# Side-chain substitutions in a nanobody directed at a DUF2188 domain-containing protein

The target was a DUF2188 domain-containing protein from Actinomycetes.

Target sequence: MPNNNRRDVSPNSGNGWKVTKPGASKPTATSRTQSGAEKIAKKQTSDAGGGQVYIHNPKGVIRDADTVKPGNESPRKDTKPRSTDEP

Starting nanobody, numbered sequentially along the chain: QVKLEESGGGLVQAGRSLRLSCAASEHLSSMLLLGWFRQAPGKERESVAVIDGELDTPSYADSVKGRFTISRDNAKKTLYLQMNSLKPEDTAVYYCAAYSRDQETGFSWGQGTQVTVSS

Folding the sequences together gives this model.
């Protein structure tokens, strides 16, 4: 069963890069660059509790992988914006 | 760290077949990704075939689709690459690769096995 925290970085149709969850057709983010999409994917995976980010080459085959540690052990970061969370 | 050892490379005529094997020091079922990569002279290493262990699905480079098949034998801790209808363009060092949950970045790699396809 795919890990819900996992994100895949792959080429977007047209131009740029997309971030997707396993098995999903709709991206959770896009970026003009691969490195930008990787940053977003790592943050999403970290915020979700840690997991893997898989990077696909321009032809869609996985070519690299990163393990991302949980970014937040605090119970409040994941679900609600707060005024102190916007400094 | 998983240790990987490739075998089965060699010189082969175009149109013929080879099967590469990769012996692993750990059970393949514990790996998140398993794959074969290759590097031709003067080129960067490229992914050839990768099994996504979570989705249990292989994917292939367009240049090898329909000709190459990745598979595994969990009992023998062995990953395979069946290479049919070989072309001179397939000439490269082939590397077995594995990625586990314990790794931070990048794959664990074997030392590589040379495949040379002559006309």
């Amino acid at each position: 069963m795919p890990n819900n925290n996992r994100r895949d970085v792959s080429p977007n149709s047209g131009n740029g890069w997309k971030v997707t969850k396993p098995g999903a057709s709709k991206p959770t983010a896009t970026s003009r660059t691969q490195s930008g999409a990787e940053k977003i994917a790592k943050k999403q995976t970290s915020d979700a509790g840690g997991g893997q980010v898989y990077i696909h080459n321009p032809k869609g085959v996985i070519r690299d992988a990163d393990t991302v540690k949980p970014g937040n052990e605090s119970p409040r970061k994941d679900t609600k914006p707060r005024s102190t969370d916007e400094p | 760290q998983v240790k990987l050892e490739e075998s089965g490379g060699g010189l082969v005529q175009a149109g013929r077949s080879l099967r590469l094997s990769c012996a692993a020091s750990e059970h393949l079922s514990s790996m998140l990704l398993l794959g074969w990569f290759r590097q031709a002279p003067g080129k960067e290493r490229e992914s050839v075939a990768v099994i996504d262990g979570e989705l249990d699905t292989p994917s292939y480079a367009d240049s090898v689709k329909g000709r190459f098949t990745i598979s595994r034998d969990n009992a023998k801790k062995t990953l395979y690459l069946q290479m049919n209808s070989l072309k001179p363009e397939d000439t490269a060092v082939y590397y077995c690769a594995a990625y586990s949950r314990d790794q931070e970045t990048g794959f664990s790699w074997g030392q590589g096995t040379q495949v040379t396809v002559s006309s």

All structures, and all gains and losses in binding, were computational estimates rather than measurements.

## 1. Position 59

Changing serine 59 to aspartate in CDR2 weakened predicted binding relative to the starting design, which remained the reference (the best design so far). The serine had only grazed target Val61 and Ile62, and the variant could not be placed reliably on the target. A charged group may have been unwelcome beside these hydrophobic loop residues.

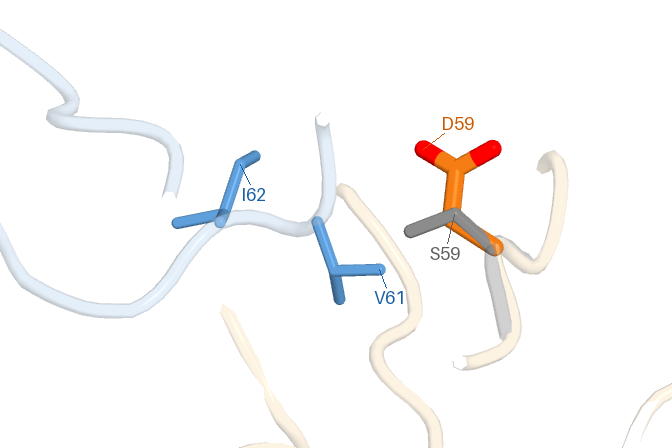
Serine 59 to aspartate, overlaid on the earlier pose near target Val61 and Ile62, with the old side chain in gray, the new in orange and target residues in blue. The close-ups each come from a single predicted structure, whose polar contacts are dashed; a bond that most other predictions lack is treated as absent in the text.

## 2. Positions 104 and 106

The variant combining glutamate 104 to tyrosine with glycine 106 to asparagine was expected to bind less strongly, and was set aside. These CDR3 residues had formed backbone-to-backbone hydrogen bonds with target Thr67 and Ala65, respectively, much as neighboring β-strands do. The variant's binding geometry was uncertain. Either substitution could have disturbed the pairing.

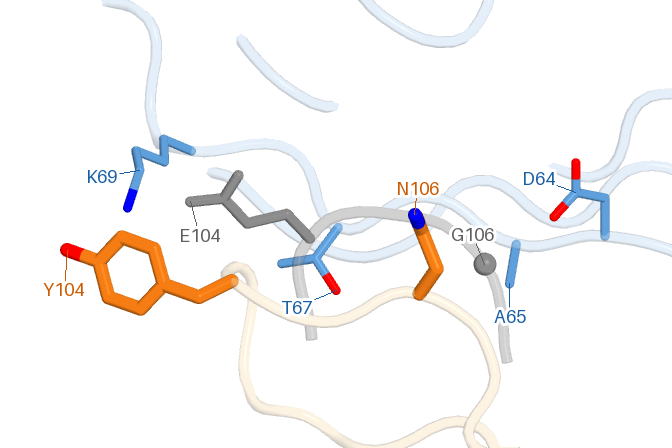
Glutamate 104 to tyrosine and glycine 106 to asparagine, overlaid on the earlier pose near target Asp64, Ala65, Thr67 and Lys69.

## 3. Position 99

On changing tyrosine 99 to histidine in CDR3, modelled engagement with the target intensified, and the variant became the reference. The tyrosine had packed against target Ala65 and Asp66 and hydrogen-bonded to Thr67, including its backbone. Histidine kept the packing and a bond to Thr67, and added a bond to target Gln52. Its smaller ring, able to donate and accept hydrogen bonds, may have fitted this polar site better. In the binder's framework, Ser47 exchanged its hydrogen bond to target Asn57 for one to the Ile62 backbone.

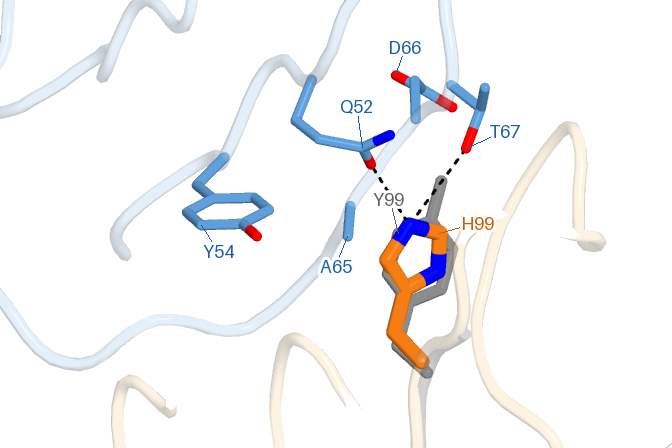
Tyrosine 99 to histidine among target Gln52, Tyr54, Ala65, Asp66 and Thr67.

## 4. Positions 32 and 33

Versus the reference, leucine 32 to isoleucine together with leucine 33 to isoleucine was predicted to bind better, and both CDR1 substitutions were carried forward. Residue 32 extended its packing from target Gln52 to Arg6 and Tyr54, while residue 33 stayed against target Tyr54 and Ile62. Branching nearer the backbone may have suited this surface, although neither substitution was tested alone.

Elsewhere in the binder, Val50 gained packing on target Val61, and His99 now packed on target Gln52 and hydrogen-bonded to Tyr54 instead. Binder Glu104 lost its backbone pairing with target Thr67 and a salt bridge to Lys69.

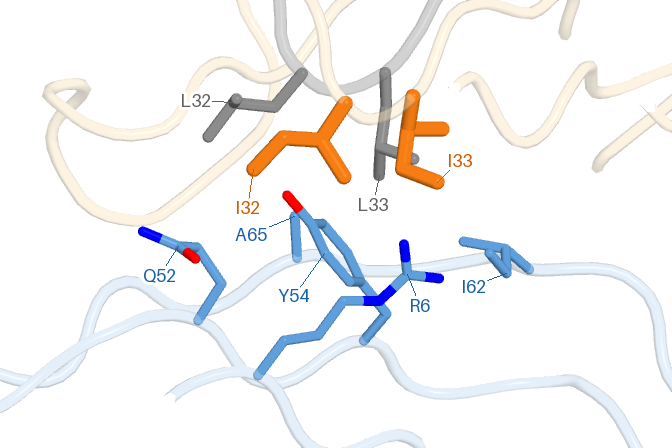
Leucines 32 and 33 to isoleucine beside target Arg6, Gln52, Tyr54, Ile62 and Ala65.

## 5. Position 103

Changing glutamine 103 to aspartate was predicted to render the binder far less potent, and the reference stood. The glutamine had hydrogen-bonded to target Thr67 through its own backbone, and no dependable complex emerged for the variant. Because aspartate offers the same backbone, that contact did not explain the result.

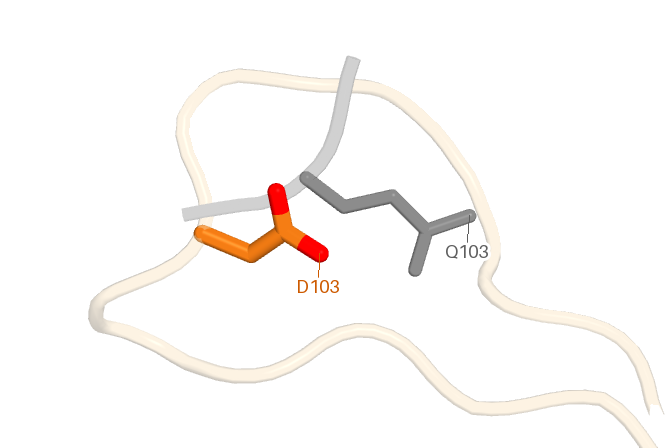
Glutamine 103 to aspartate, with no target residue near enough to be drawn.

## 6. Positions 100 and 107

The variant carrying serine 100 to glutamine and phenylalanine 107 to lysine was predicted to bind less strongly, and was not kept. Position 100 made no lasting target contact in either form. Phenylalanine 107 had lain against target Arg63, Asp64 and Ala65, whereas lysine formed a salt bridge with Asp64, and the binder shifted.

Binder Ile32 traded packing on target Tyr54 for a backbone hydrogen bond to it, and Ile33 gained packing on target Asp64 and Ala65. Binder Val50 and Ser59 both left target Val61. The new contacts apparently did not repay the lost packing.

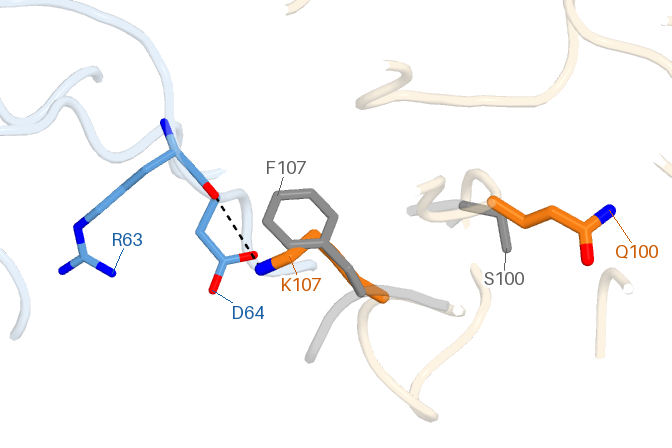
Serine 100 to glutamine and phenylalanine 107 to lysine near target Arg63 and Asp64, with the old binder overlaid on the new pose.

## 7. Positions 59 and 104

With serine 59 to aspartate and glutamate 104 to asparagine, computed engagement faded sharply, leaving the reference unchanged. Ser59 had packed on target Val61, and the backbone of Glu104 had bonded to target Thr67. The variant's position could not be established. Aspartate 59 had already been unfavorable in trial 1, but the asparagine's share was unknown.

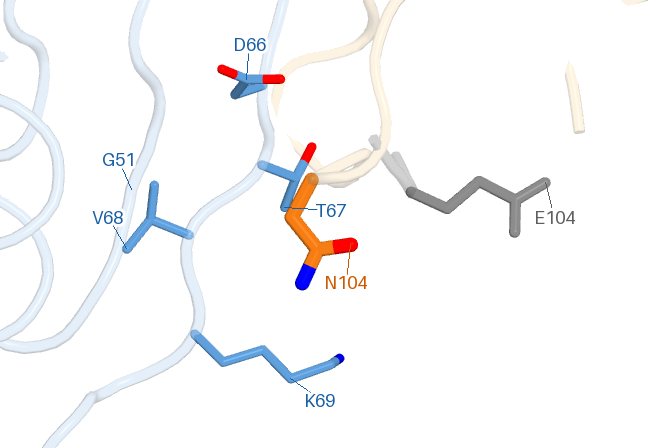
Glutamate 104 to asparagine, overlaid on the earlier pose near target Asp66, Thr67, Val68 and Lys69.

## 8. Positions 106 and 107

Against the reference, glycine 106 to threonine with phenylalanine 107 to aspartate was predicted to bind far worse, and was discarded. The glycine had paired with the backbone of target Ala65, and the phenylalanine had covered target Arg63 to Ala65. No convincing arrangement was found for the variant. Threonine may have crowded the strand, while aspartate removed the ring and could have been repelled by target Asp64.

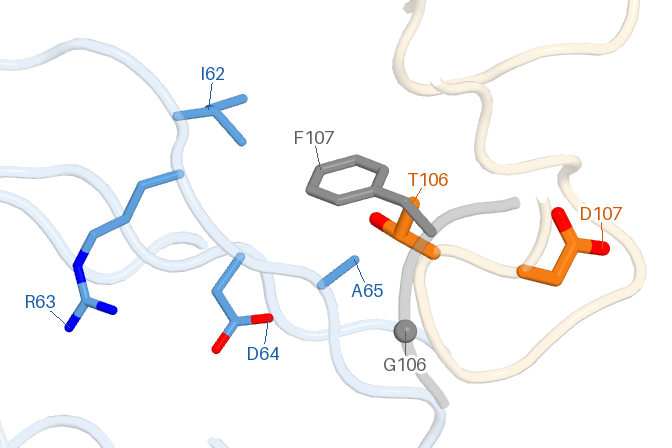
Glycine 106 to threonine and phenylalanine 107 to aspartate, overlaid on the earlier pose along target Ile62 to Ala65.

## 9. Positions 32 and 105

Isoleucine 32 to phenylalanine, combined with threonine 105 to isoleucine, was expected to leave the binder much less potent, and neither was retained. Ile32 had rested on target Arg6, Gln52 and Tyr54, while Thr105 had packed on target Asp66 and bonded to the Thr67 backbone. The modelled complex was unreliable. The ring may have been too bulky at 32, or a nonpolar side chain ill suited to 105.

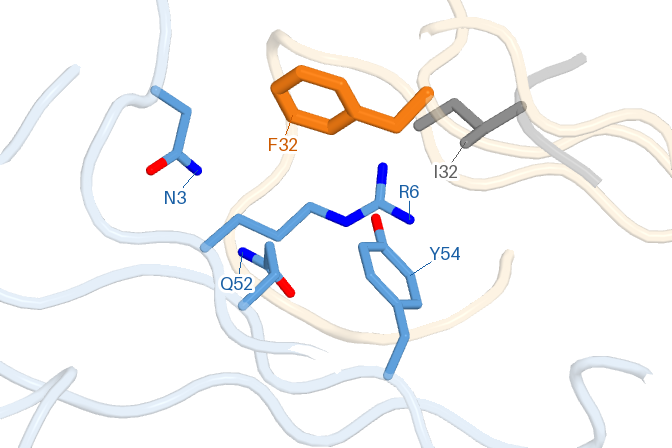
Isoleucine 32 to phenylalanine near target Asn3, Arg6, Gln52 and Tyr54.

## 10. Positions 52 and 59

The variant with aspartate 52 to glutamate and serine 59 to tyrosine was predicted to bind far less strongly, so the reference was kept. Asp52, in CDR2, had formed a salt bridge with target Arg6 while lying near the like-charged Asp8. The variant's placement was doubtful. A longer acid might have upset this balance, or tyrosine might have overfilled the serine's place against target Val61.

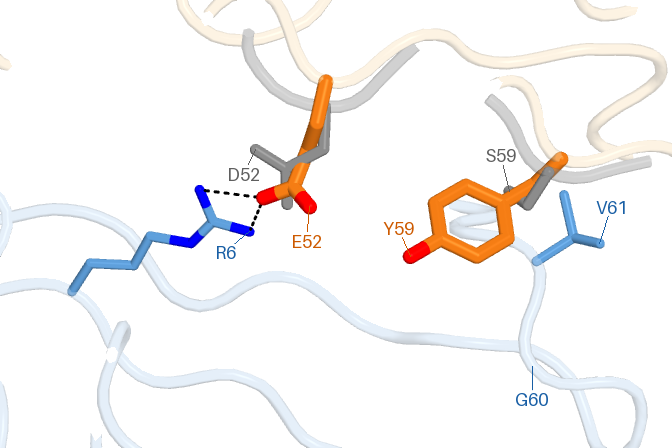
Aspartate 52 to glutamate and serine 59 to tyrosine near target Arg6, Gly60 and Val61.

## 11. Positions 33 and 105

After isoleucine 33 to glycine and threonine 105 to phenylalanine, predicted engagement fell steeply, and the pair was dropped. No trustworthy pose was obtained. Glycine removed the side chain that had packed on target Tyr54 and Ile62, and phenylalanine put a nonpolar ring where threonine had met target Asp66 and Thr67. Either could have accounted for the decline.

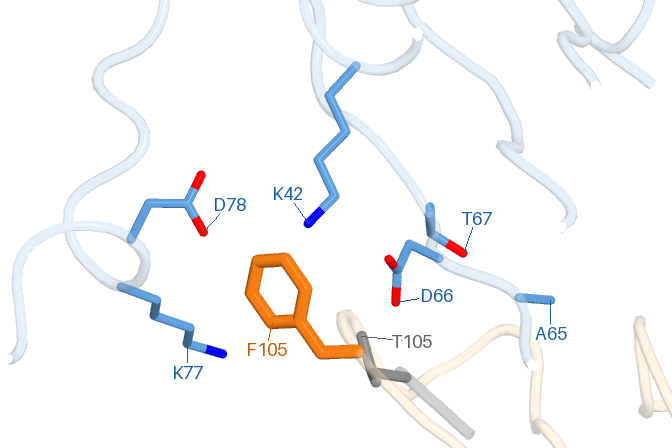
Threonine 105 to phenylalanine, with nearby target residues including Ala65, Asp66 and Thr67.

## 12. Position 33

Compared with the reference, isoleucine 33 to tryptophan was predicted to bind far worse, and was not adopted. The isoleucine's packing on target Tyr54 and Ile62 gave way to an ill-defined complex. Since tryptophan is also hydrophobic, this single substitution suggested that size and shape mattered here, with too little room for an indole ring.

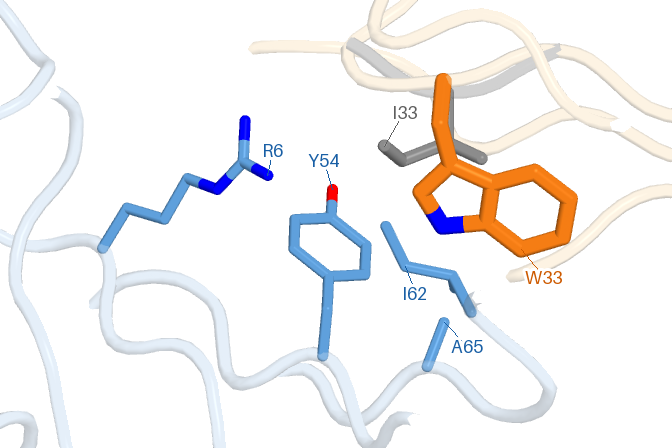
Isoleucine 33 to tryptophan, overlaid on the earlier pose among target Arg6, Tyr54, Ile62 and Ala65.

## 13. Position 107

Phenylalanine 107 to lysine, on its own, lowered the binder's computed potency, and the reference again stood. In place of the ring's packing on target Arg63 to Ala65, lysine formed a salt bridge with Asp64 and a hydrogen bond to the Arg63 backbone. The binder shifted much as in trial 6, losing the packing of Ile32 on target Tyr54 and of Val50 and Ser59 on target Val61. New contacts, including binder Val50 with target Ile62, seemingly did not compensate. Lysine alone was thus sufficient for a predicted loss.

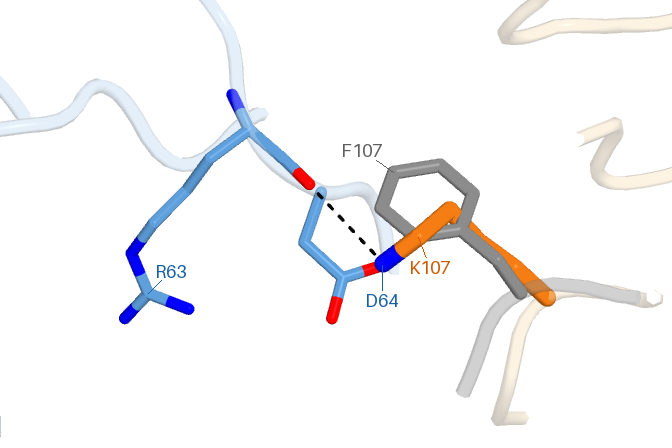
Phenylalanine 107 to lysine beside target Arg63 and Asp64, with the old binder overlaid on the new pose.

## 14. Positions 103 and 105

The variant pairing glutamine 103 to aspartate with threonine 105 to lysine was expected to bind more strongly, and became the reference. Residue 103 kept its backbone hydrogen bond to target Thr67. Residue 105 gave up packing on target Asp66 and now paired with Thr67 backbone to backbone.

Aspartate 103 alone had fared very poorly in trial 5, so lysine reversed the outcome in that context, although it was never tested by itself. Its positive charge may have offset the added acid near target Asp66, but no salt bridge to the target was seen.

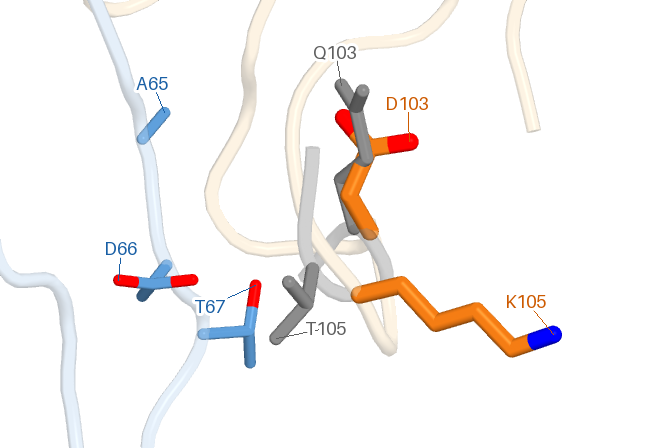
Glutamine 103 to aspartate and threonine 105 to lysine beside target Ala65, Asp66 and Thr67.

## 15. Positions 59 and 106

With serine 59 to glycine and glycine 106 to leucine, modelled engagement weakened greatly, and both were rejected. Ser59 had packed on target Val61, while Gly106 by now only brushed target Ala65 and Asp66. The variant found no well-defined position. Lost packing at 59 or crowding at 106 were both plausible causes.

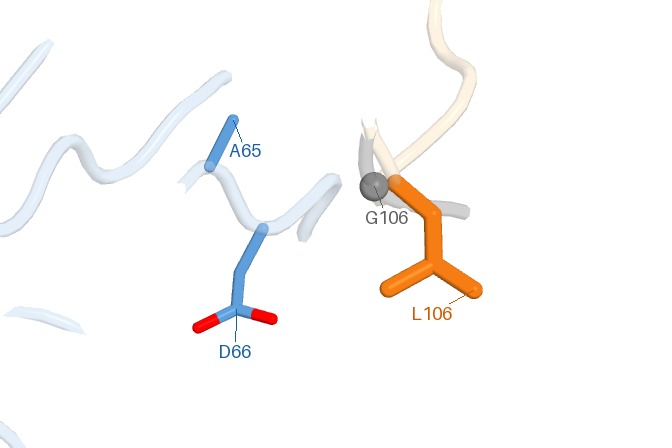
Glycine 106 to leucine, overlaid on the earlier pose beside target Ala65 and Asp66.

## 16. Positions 56 and 102

Versus the reference, aspartate 56 to serine in CDR2 with aspartate 102 to tyrosine in CDR3 was predicted to bind better, and both were carried forward. Neither position contacted the target consistently before or after, and binder Glu54 lost its salt bridge to target Arg6. The contacts therefore did not explain the gain, though reduced negative charge or altered loop conformation might have contributed.

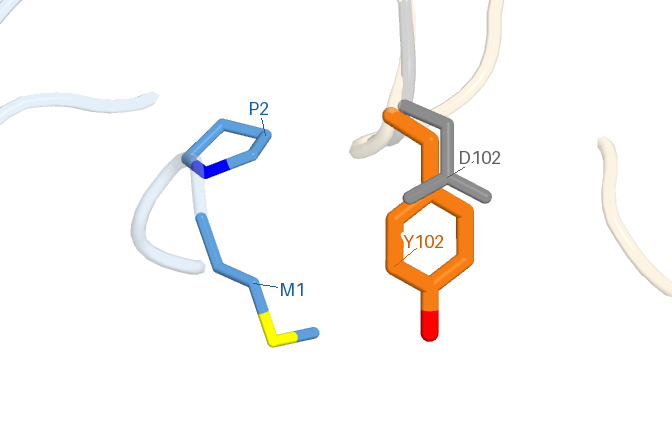
Aspartate 102 to tyrosine, shown with target Met1 and Pro2.

## 17. Positions 33 and 50

Isoleucine 33 to asparagine together with valine 50 to glutamate was predicted to render the binder far less potent, and the reference was retained. The original side chains had packed on target Tyr54 and Ile62, and on Val61, respectively. The variant could not be positioned with any certainty. Polar and charged groups would presumably have been costly to bury against this hydrophobic patch.

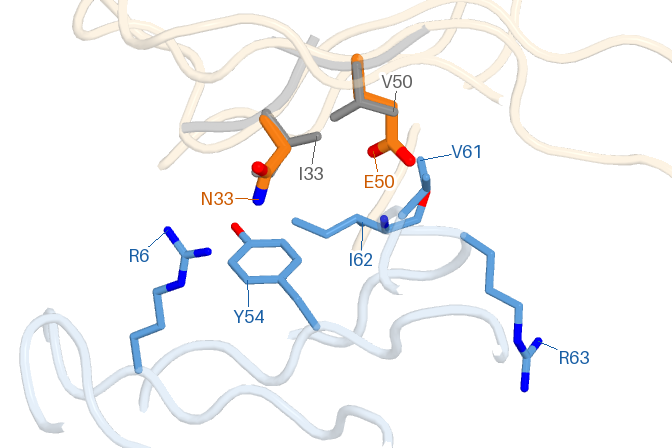
Isoleucine 33 to asparagine and valine 50 to glutamate, overlaid on the earlier pose near target Tyr54, Val61 and Ile62.

## The resulting design and the target's preferences

The best design was that of trial 16, which had a confidently modelled interface and was predicted to bind far better than the start. It carried Ile32, Ile33, Ser56, His99, Tyr102, Asp103 and Lys105.

Final sequence: QVKLEESGGGLVQAGRSLRLSCAASEHLSSMIILGWFRQAPGKERESVAVIDGELSTPSYADSVKGRFTISRDNAKKTLYLQMNSLKPEDTAVYYCAAHSRYDEKGFSWGQGTQVTVSS

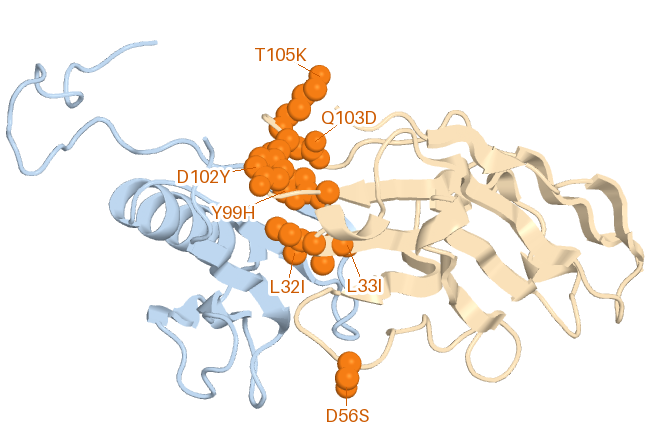
The whole final complex, with the target in pale blue, the binder in pale orange and side chains that differ from the start as orange spheres.

On the surface formed by target Gln52, Tyr54, Val61 and Ile62, the predictions favored medium-sized aliphatic side chains: isoleucine at binder positions 32 and 33, with valine at 50. Histidine was preferred to tyrosine at 99, where it linked target Tyr54 and Thr67 by hydrogen bonds. Binder Asp52 supplied the salt bridge to target Arg6, while Ser59 and the untested framework residues Phe37 and Ser47 lined the stretch from target Val61 to Arg63.

Along target Asp64 to Thr67, the predictions favored backbone hydrogen bonds from binder residues 103 and 105, glycine at 106, and phenylalanine packing at 107. They argued against tryptophan at 33, aspartate at 59, lysine at 107 despite its salt bridge, and aspartate at 103 without lysine at 105. On the weaker evidence of paired substitutions, they also discouraged polar groups at 33 and 50, a bulky ring at 32, hydrophobic residues at 105, and any side chain at 106.